# Substitutions in a nanobody against an Aeromonas GreA/GreB family elongation factor

The target was a GreA/GreB family elongation factor from Aeromonas.

Target sequence: MPEIYLTKNGLLKLQRELKKLQDEIRECNREIGKTVSLDNDLRENPEFLALRTKVEYELPAKISLLSGILNNHVLVETTDHILSNECEFIGVGNAVFLEDDAGNERLVHILGFGESNPERAIASFDTPLAKALLDREIGDAVILPYQGKSVTYEVVAISRSPYLQ

Starting nanobody, numbered sequentially rather than by an antibody scheme: QVQLQESGGGLVQAGGSLRLSCAASGNTSSINIVGWYRQAPGKEREFVAGIARDRTFYADSVKGRFTISRDNAKNTVYLQMNSLKPEDTAVYYCAAWDSRTNEFYWGQGTQVTVSS

This is the structural model for those sequences.
Amino acid sequence: MPEIYLTKNGLLKLQRELKKLQDEIRECNREIGKTVSLDNDLRENPEFLALRTKVEYELPAKISLLSGILNNHVLVETTDHILSNECEFIGVGNAVFLEDDAGNERLVHILGFGESNPERAIASFDTPLAKALLDREIGDAVILPYQGKSVTYEVVAISRSPYLQ
Amino acid sequence: QVQLQESGGGLVQAGGSLRLSCAASGNTSSINIVGWYRQAPGKEREFVAGIARDRTFYADSVKGRFTISRDNAKNTVYLQMNSLKPEDTAVYYCAAWDSRTNEFYWGQGTQVTVSS
Repeated sequence: MPEIYLTKNGLLKLQRELKKLQDEIRECNREIGKTVSLDNDLRENPEFLALRTKVEYELPAKISLLSGILNNHVLVETTDHILSNECEFIGVGNAVFLEDDAGNERLVHILGFGESNPERAIASFDTPLAKALLDREIGDAVILPYQGKSVTYEVVAISRSPYLQ
Repeated sequence: QVQLQESGGGLVQAGGSLRLSCAASGNTSSINIVGWYRQAPGKEREFVAGIARDRTFYADSVKGRFTISRDNAKNTVYLQMNSLKPEDTAVYYCAAWDSRTNEFYWGQGTQVTVSS
């Protein structure tokens, strides 16, 4: 299995999401019981069929995925890359400072599973954007998507991401 | 250890300007990257602007309106915020990265409130 990275903050968020899904199954089961009490022709009730699909398939699938990740992940803050203060090449947990040929700057934080957030300049390690950056060094040229086109950037600086604990 | 102190926050009308300052003290010889981050109520902290040696970096949402600059003699980094919008309302934090120790230092934050 490929390694799944989570930051400490990402782990906390996934734990909260797992709890929300578990609570949602409980609520949906309660609603199924209420609907059965009120409607004797369950095969023709779209609301009942939607609730059963959610409880029997959708929510269990999501819970299984998140539980698997929570049980089989690597914390970014505990990796050798972060603990050894490695900033000569790009790894998960780094902030990457980039500049294109026109002098336009770009910052990318490479973080863990499910943590992508374009507004905060965060790319999850398993995205094409992050994969193009991983293992690159200061001075390397990389091609990244920006606003629907491919742009060539130079890696200007690498630091520990301030989003890490 | 490095200590960061922000100043210059306040209340301003939309379209107005503010200048934030981040003064660094302590052992600053390995501080090569300084940045501004902000956190609005109910939102996560986000990058605003940064300076890495001689290069400046901006979030798309502030590009063209905000300017980061540095006064090395005073160990101070500034964020000039022009054409302010209500969406810029947040607590603004200064952060500095020490490349030798791989530690980020944070200031206490300064409130910026932009009224319509």

All structures and binding effects here were computed, not measured, so read each as a prediction.

## Round 1: E103L

Glu103, in the binder's CDR3, had no stable contact with the target. The E103L variant's predicted affinity decreased, and the starting design remained the incumbent, the best so far. The variant could not be placed reliably on the target, and the contacts did not explain the loss.

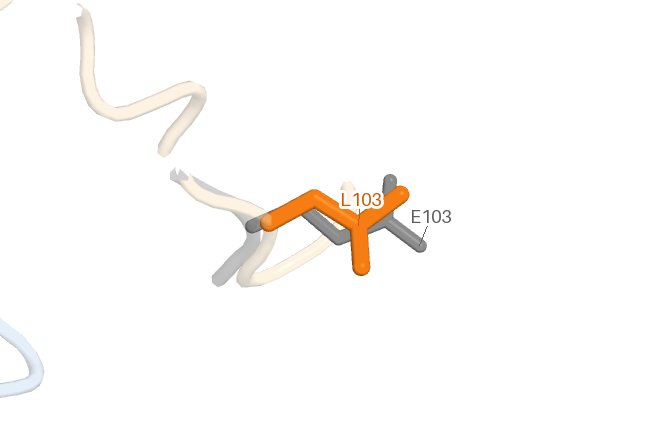
E103L, with the old side chain gray and the new one orange; target residues, blue in close-ups, were too distant to draw. Throughout, dashed lines are the polar contacts of just the one model drawn; only those that persist from model to model count as bonds in the text.

## Round 2: F57N

Phe57, in CDR2, lay against the target's Phe97, Leu98, Glu105 and Arg106, all in strands. The F57N variant seemed, in the model, to bind far less strongly than the incumbent. No dependable binding arrangement emerged. A small polar amide probably could not replace the ring's broad nonpolar surface.

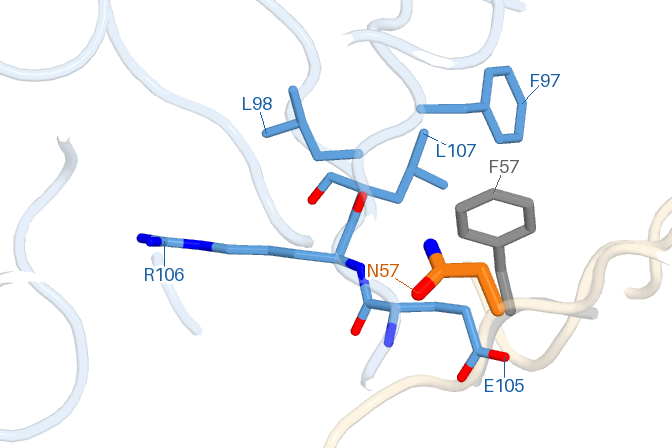
F57N laid onto the earlier design's pose, beside target Phe97, Leu98, Glu105 and Arg106.

## Round 3: T56V+F57L+F104E

In CDR2, Thr56 grazed target Glu105 and Phe57 covered the patch around target Phe97. In CDR3, Phe104 rested on target Ser161 and Pro162. Predicted binding after T56V+F57L+F104E was greatly reduced. The binder's position became uncertain. Losing two aromatic rings was a plausible cause, though no substitution could be blamed individually.

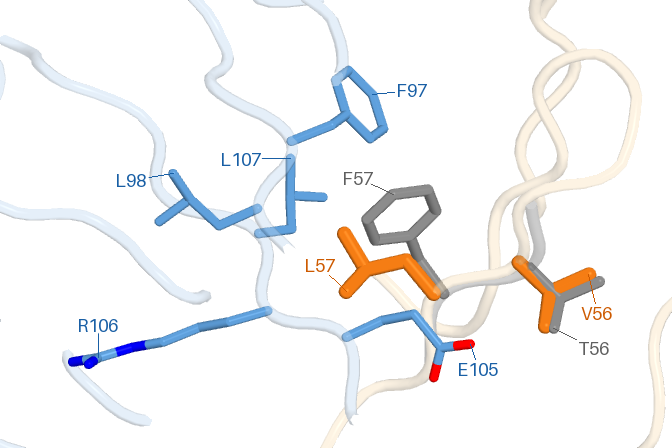
F57L and T56V laid onto the earlier design's pose, near target Phe97, Leu98 and Glu105.

## Round 4: N102M

Asn102, in CDR3, hydrogen-bonded to target Asn85 and the backbone of Ile82, and lay against Asn85 and Arg160. The N102M variant's computed affinity fell sharply. The model found no convincing complex. Methionine lacks asparagine's amide, so the loop may have lost a polar anchor.

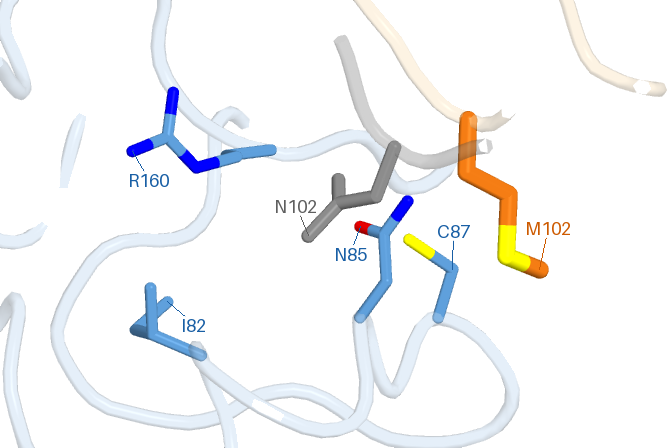
N102M with target Ile82, Asn85, Cys87 and Arg160.

## Round 5: I33F

Ile33, in CDR1, made a nonpolar contact with target Phe97. It appeared from the prediction that the I33F variant bound much more weakly than the incumbent. Its placement was unresolved. Both side chains are hydrophobic, which suggested that size and shape also mattered here.

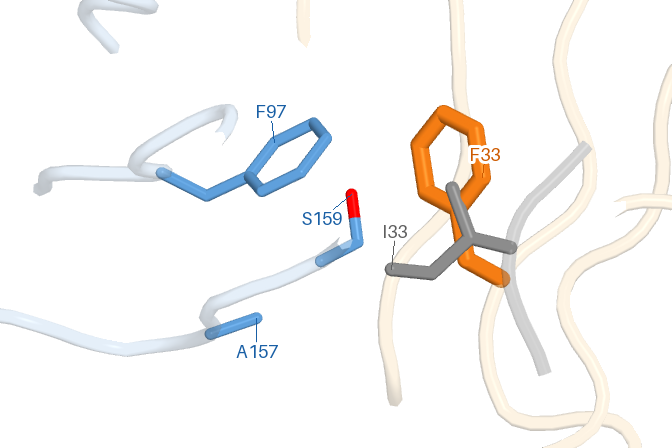
I33F with target Phe97, Ala157 and Ser159.

## Round 6: F57G+N102W+F104W

The binder's Phe57 covered the target's Phe97 patch, Asn102 bonded to target Ile82 and Asn85, and Phe104 met target Ser161 and Pro162. Modelled binding after F57G+N102W+F104W dropped steeply. No new contacts could be trusted. Removing the ring at 57 or the amide at 102 might have sufficed, given rounds 2 and 4, so the result said little about F104W.

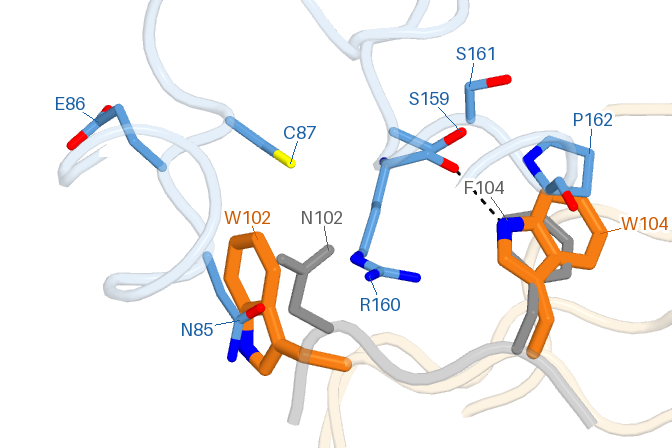
N102W and F104W with target Asn85, Cys87, Arg160 and Pro162.

## Round 7: I33T+T101P+F104L

The binder's Ile33 touched target Phe97, while in CDR3 Thr101 brushed target Asn85 and Phe104 lay on Ser161 and Pro162. This variant's predicted affinity decreased greatly. It had no well-defined position on the target. Two nonpolar side chains had shrunk and proline may have constrained the loop, but these effects could not be separated.

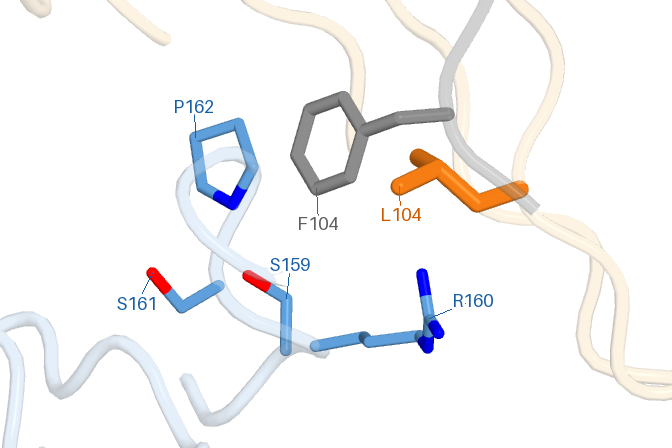
F104L with target Ser159, Arg160, Ser161 and Pro162.

## Round 8: T101I+E103L+F104W

All three sites were in CDR3: Thr101 skimmed target Asn85, Glu103 had no regular partner, and Phe104 contacted target Ser161 and Pro162. The variant seemed, by prediction, to bind far more strongly than the incumbent, and it took that place with all three substitutions.

Trp104 lay against target Ser159 and Pro162 and hydrogen-bonded to the backbone of Arg160. Ile101 made a backbone hydrogen bond to target Asn85, while Leu103 found no lasting contact. Among other shifts, binder Trp97 gained contact with target Arg160, and binder Asp60 and Ser99 lost their bonds to target Tyr146 and Asn85, respectively.

Tryptophan offered a likely explanation, since its indole provides a wider face than phenylalanine and an NH donor. Still, this round isolated no substitution. Notice also that E103L, unfavorable alone, was carried forward within a favorable combination.

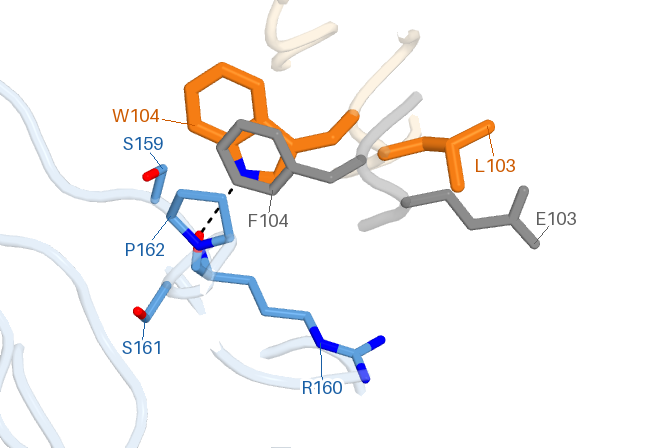
F104W and E103L with target Ser159, Arg160, Ser161 and Pro162.

## Round 9: N32K

Asn32, in CDR1, made no persistent contact with the target. Predicted binding after N32K improved, and the variant became the incumbent.

Lys32 had no steady partner either, but contacts shifted elsewhere. Binder Arg55 gained a salt bridge to target Glu154, Phe57 reached target Val156, and Asn102 bonded to the backbone of target Arg160. Some packing against target Glu99, Arg106 and Arg160 was lost. The benefit was presumably indirect, perhaps through loop shape or overall charge.

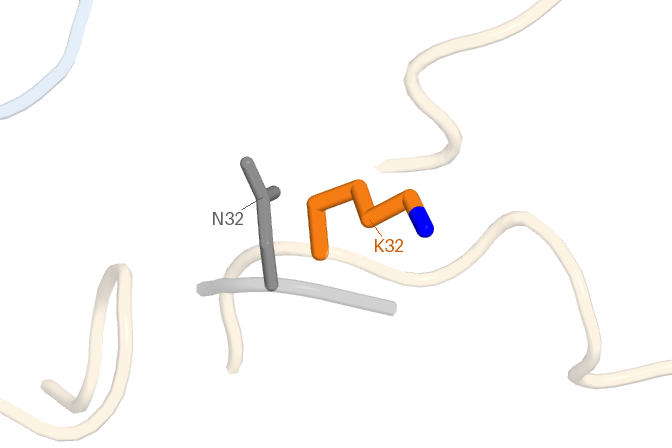
N32K, with no target residue near enough to draw.

## Round 10: F57N

In the new incumbent, Phe57 sat against target Phe97, Leu98, Glu105 and Val156. The F57N variant's modelled affinity decreased greatly. As in round 2, no reliable complex emerged, suggesting that the gains elsewhere could not compensate for this ring.

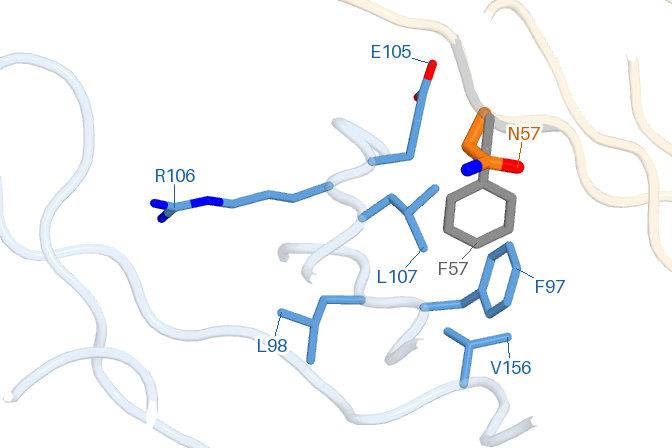
F57N laid onto the earlier design's pose, beside target Phe97, Leu98, Glu105 and Val156.

## Round 11: W104Q

The incumbent's Trp104 bonded to the backbone of target Arg160, rested on Pro162 and Gln165, and made a backbone hydrogen bond with Gln165. The W104Q variant appeared in the model to bind far less strongly than the incumbent. Its binding geometry was uncertain. Glutamine can also donate a hydrogen bond, so a donor without the aromatic surface was probably insufficient.

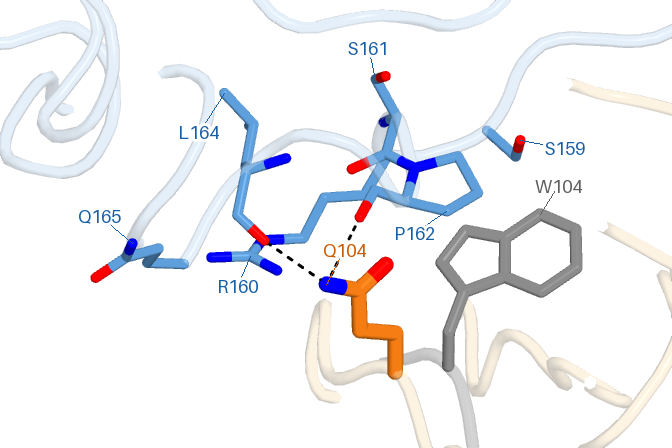
W104Q with target Ser159, Arg160, Pro162 and Gln165.

## Round 12: R53K+R55K+N102Y

In CDR2, Arg53 and Arg55 touched target Val156, and Arg55 formed salt bridges with target Glu99 and Glu154. Binder Asn102 lay against target Asn85 and Arg160, bonding to the latter's backbone. Computed binding after R53K+R55K+N102Y was reduced.

Both lysines still touched Val156, and Lys55 paired with Glu99 but not Glu154. Tyr102 kept only the Asn85 contact, and binder Tyr58 lost a backbone hydrogen bond to target Glu105. Arginine's broad guanidinium may have spanned two carboxylates better than lysine could, although losing the amide at 102 was an equally plausible cause.

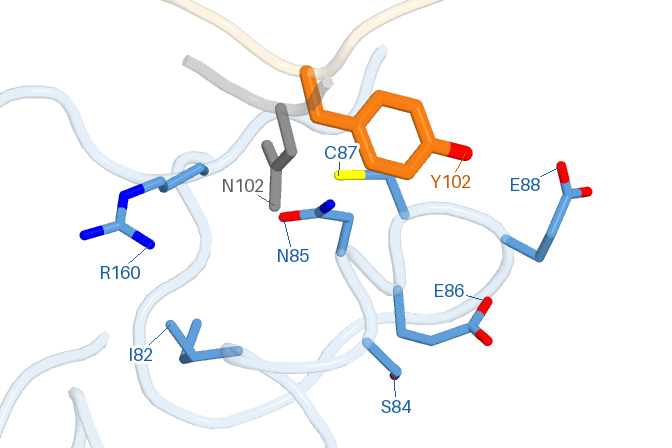
N102Y with target Ile82, Asn85, Cys87 and Arg160.

## Round 13: W104L

Binder Trp104 engaged Arg160, Pro162 and Gln165 at the target's C-terminal end. The W104L variant's expected affinity fell far below the incumbent's. The model could not settle on a placement. Leucine is nonpolar but has neither a flat ring nor a side-chain donor, so hydrophobicity alone apparently did not suffice.

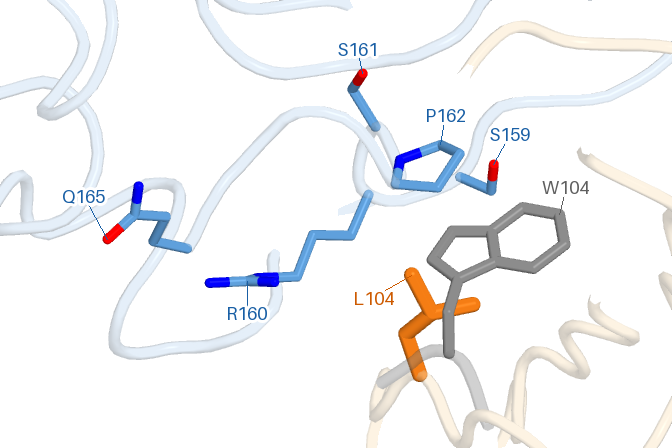
W104L with target Ser159, Arg160, Pro162 and Gln165.

## Round 14: I33T

Ile33 of CDR1 still leaned on target Phe97. The prediction suggested that the I33T variant bound much less strongly than the incumbent. No trustworthy interface resulted. Threonine keeps the beta branch but is smaller and polar. Together with I33F, this implied a preference for a medium-sized aliphatic side chain.

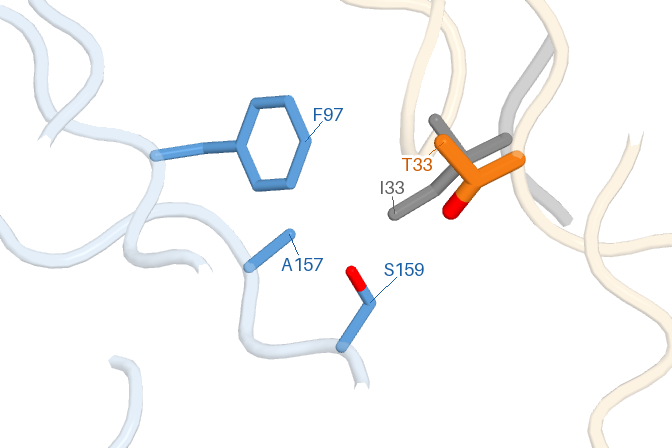
I33T with target Phe97, Ala157 and Ser159.

## Round 15: F57K

The binder's Phe57 contacted target Phe97, Leu98 and Val156, as well as the acidic Glu105. Predicted binding after F57K was sharply reduced. The variant could not be positioned with confidence. Any attraction between lysine and Glu105 apparently failed to repay the lost aromatic packing.

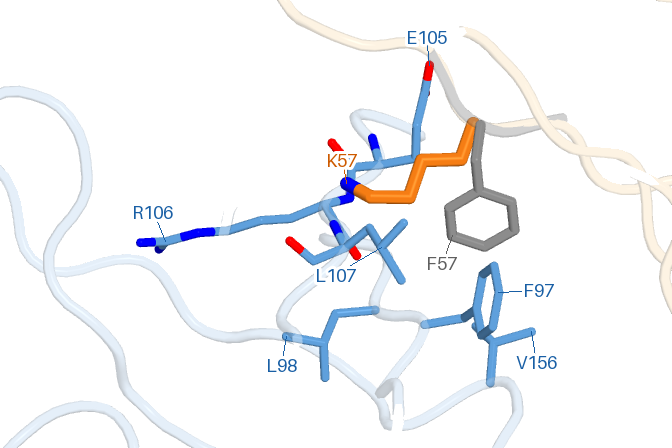
F57K laid onto the earlier design's pose, beside target Phe97, Leu98, Glu105 and Val156.

## Round 16: A52V+I101T+W104F

Ala52, in CDR2, touched target Phe97. In CDR3, Ile101 now only grazed target Asn85, and Trp104 engaged target Arg160, Pro162 and Gln165. The variant's computed affinity decreased greatly.

Val52 still touched Phe97 and Thr101 made a backbone hydrogen bond to Asn85, but Phe104 retained only Pro162. Binder Arg53, Arg55 and Phe57 lost contact with target Val156, Glu154 and Leu98, respectively. Reversing two substitutions from round 8 probably contributed, though the added bulk at 52 could also have disturbed CDR2.

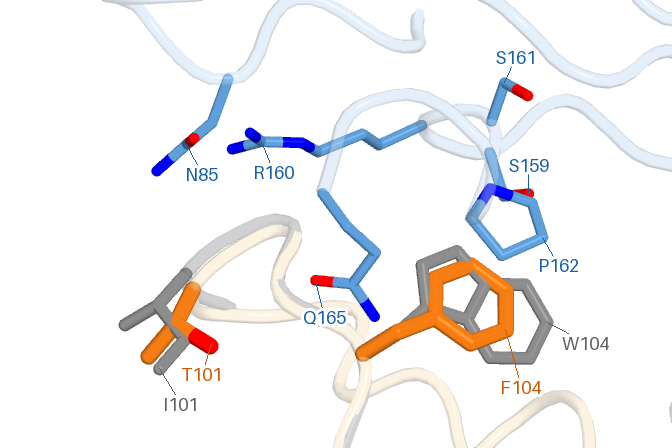
W104F and I101T with target Asn85, Arg160, Pro162 and Gln165.

## Round 17: F57Y+W97L+N102Y

Binder Phe57 covered the patch around target Phe97. In CDR3, Trp97 rested on target Cys87 and Ser159, and Asn102 engaged target Asn85 and Arg160. The variant seemed, as modelled, to bind far more weakly than the incumbent. Its position was too uncertain to assign contacts. An added hydroxyl at 57, a lost indole at 97 or a lost amide at 102 could each have contributed.

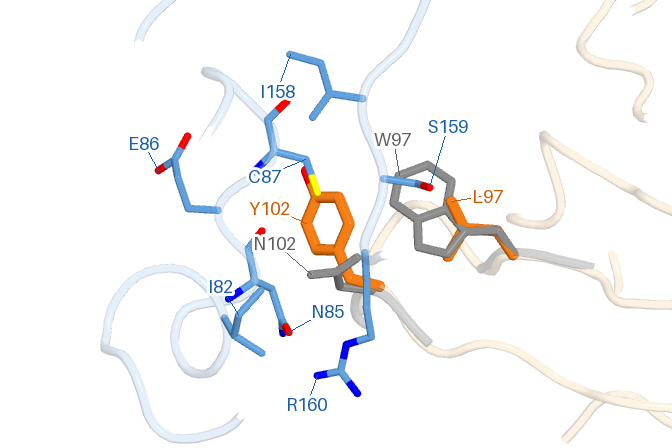
N102Y and W97L laid onto the earlier design's pose, near target Asn85, Cys87, Ser159 and Arg160.

## The final design: N32K+T101I+E103L+F104W

The best design overall was the incumbent from round 9. It was predicted to bind far more strongly than the starting nanobody, and its interface was modelled with confidence.

Final sequence: QVQLQESGGGLVQAGGSLRLSCAASGNTSSIKIVGWYRQAPGKEREFVAGIARDRTFYADSVKGRFTISRDNAKNTVYLQMNSLKPEDTAVYYCAAWDSRINLWYWGQGTQVTVSS

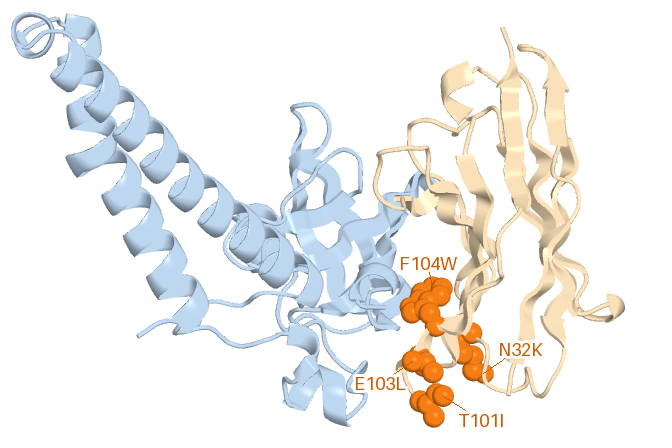
The whole final complex, with the target pale blue, the binder pale orange and the side chains that differ from the start as orange spheres.

## What this target wanted from a binder

The predictions favored tryptophan at binder position 104, where it combined packing on target Pro162 with a hydrogen bond to the Arg160 backbone. Around target Phe97, they favored the aromatic Phe57 and the aliphatic Ile33. Beside target Asn85 and Arg160, they favored a small hydrogen-bonding amide, Asn102. Lys32 helped without a steady contact of its own.

Keeping binder Arg55 opposite target Glu99 and Glu154, and binder Trp97 against target Cys87 and Ser159, also fitted the predictions, although these were changed only in combinations. The separate value of Ile101 and Leu103 in the final design remained unknown. The framework supplied contacts that were never varied: Tyr37 and Trp106 on target Pro162, Phe47 on target Leu107, and Glu44 in salt bridges with target Lys13 and Arg120.

The changes to avoid, by these predictions, were asparagine or lysine at 57, a bulky ring or small polar residue at 33, loss of the amide at 102, and side chains at 104 that offered only part of tryptophan's chemistry.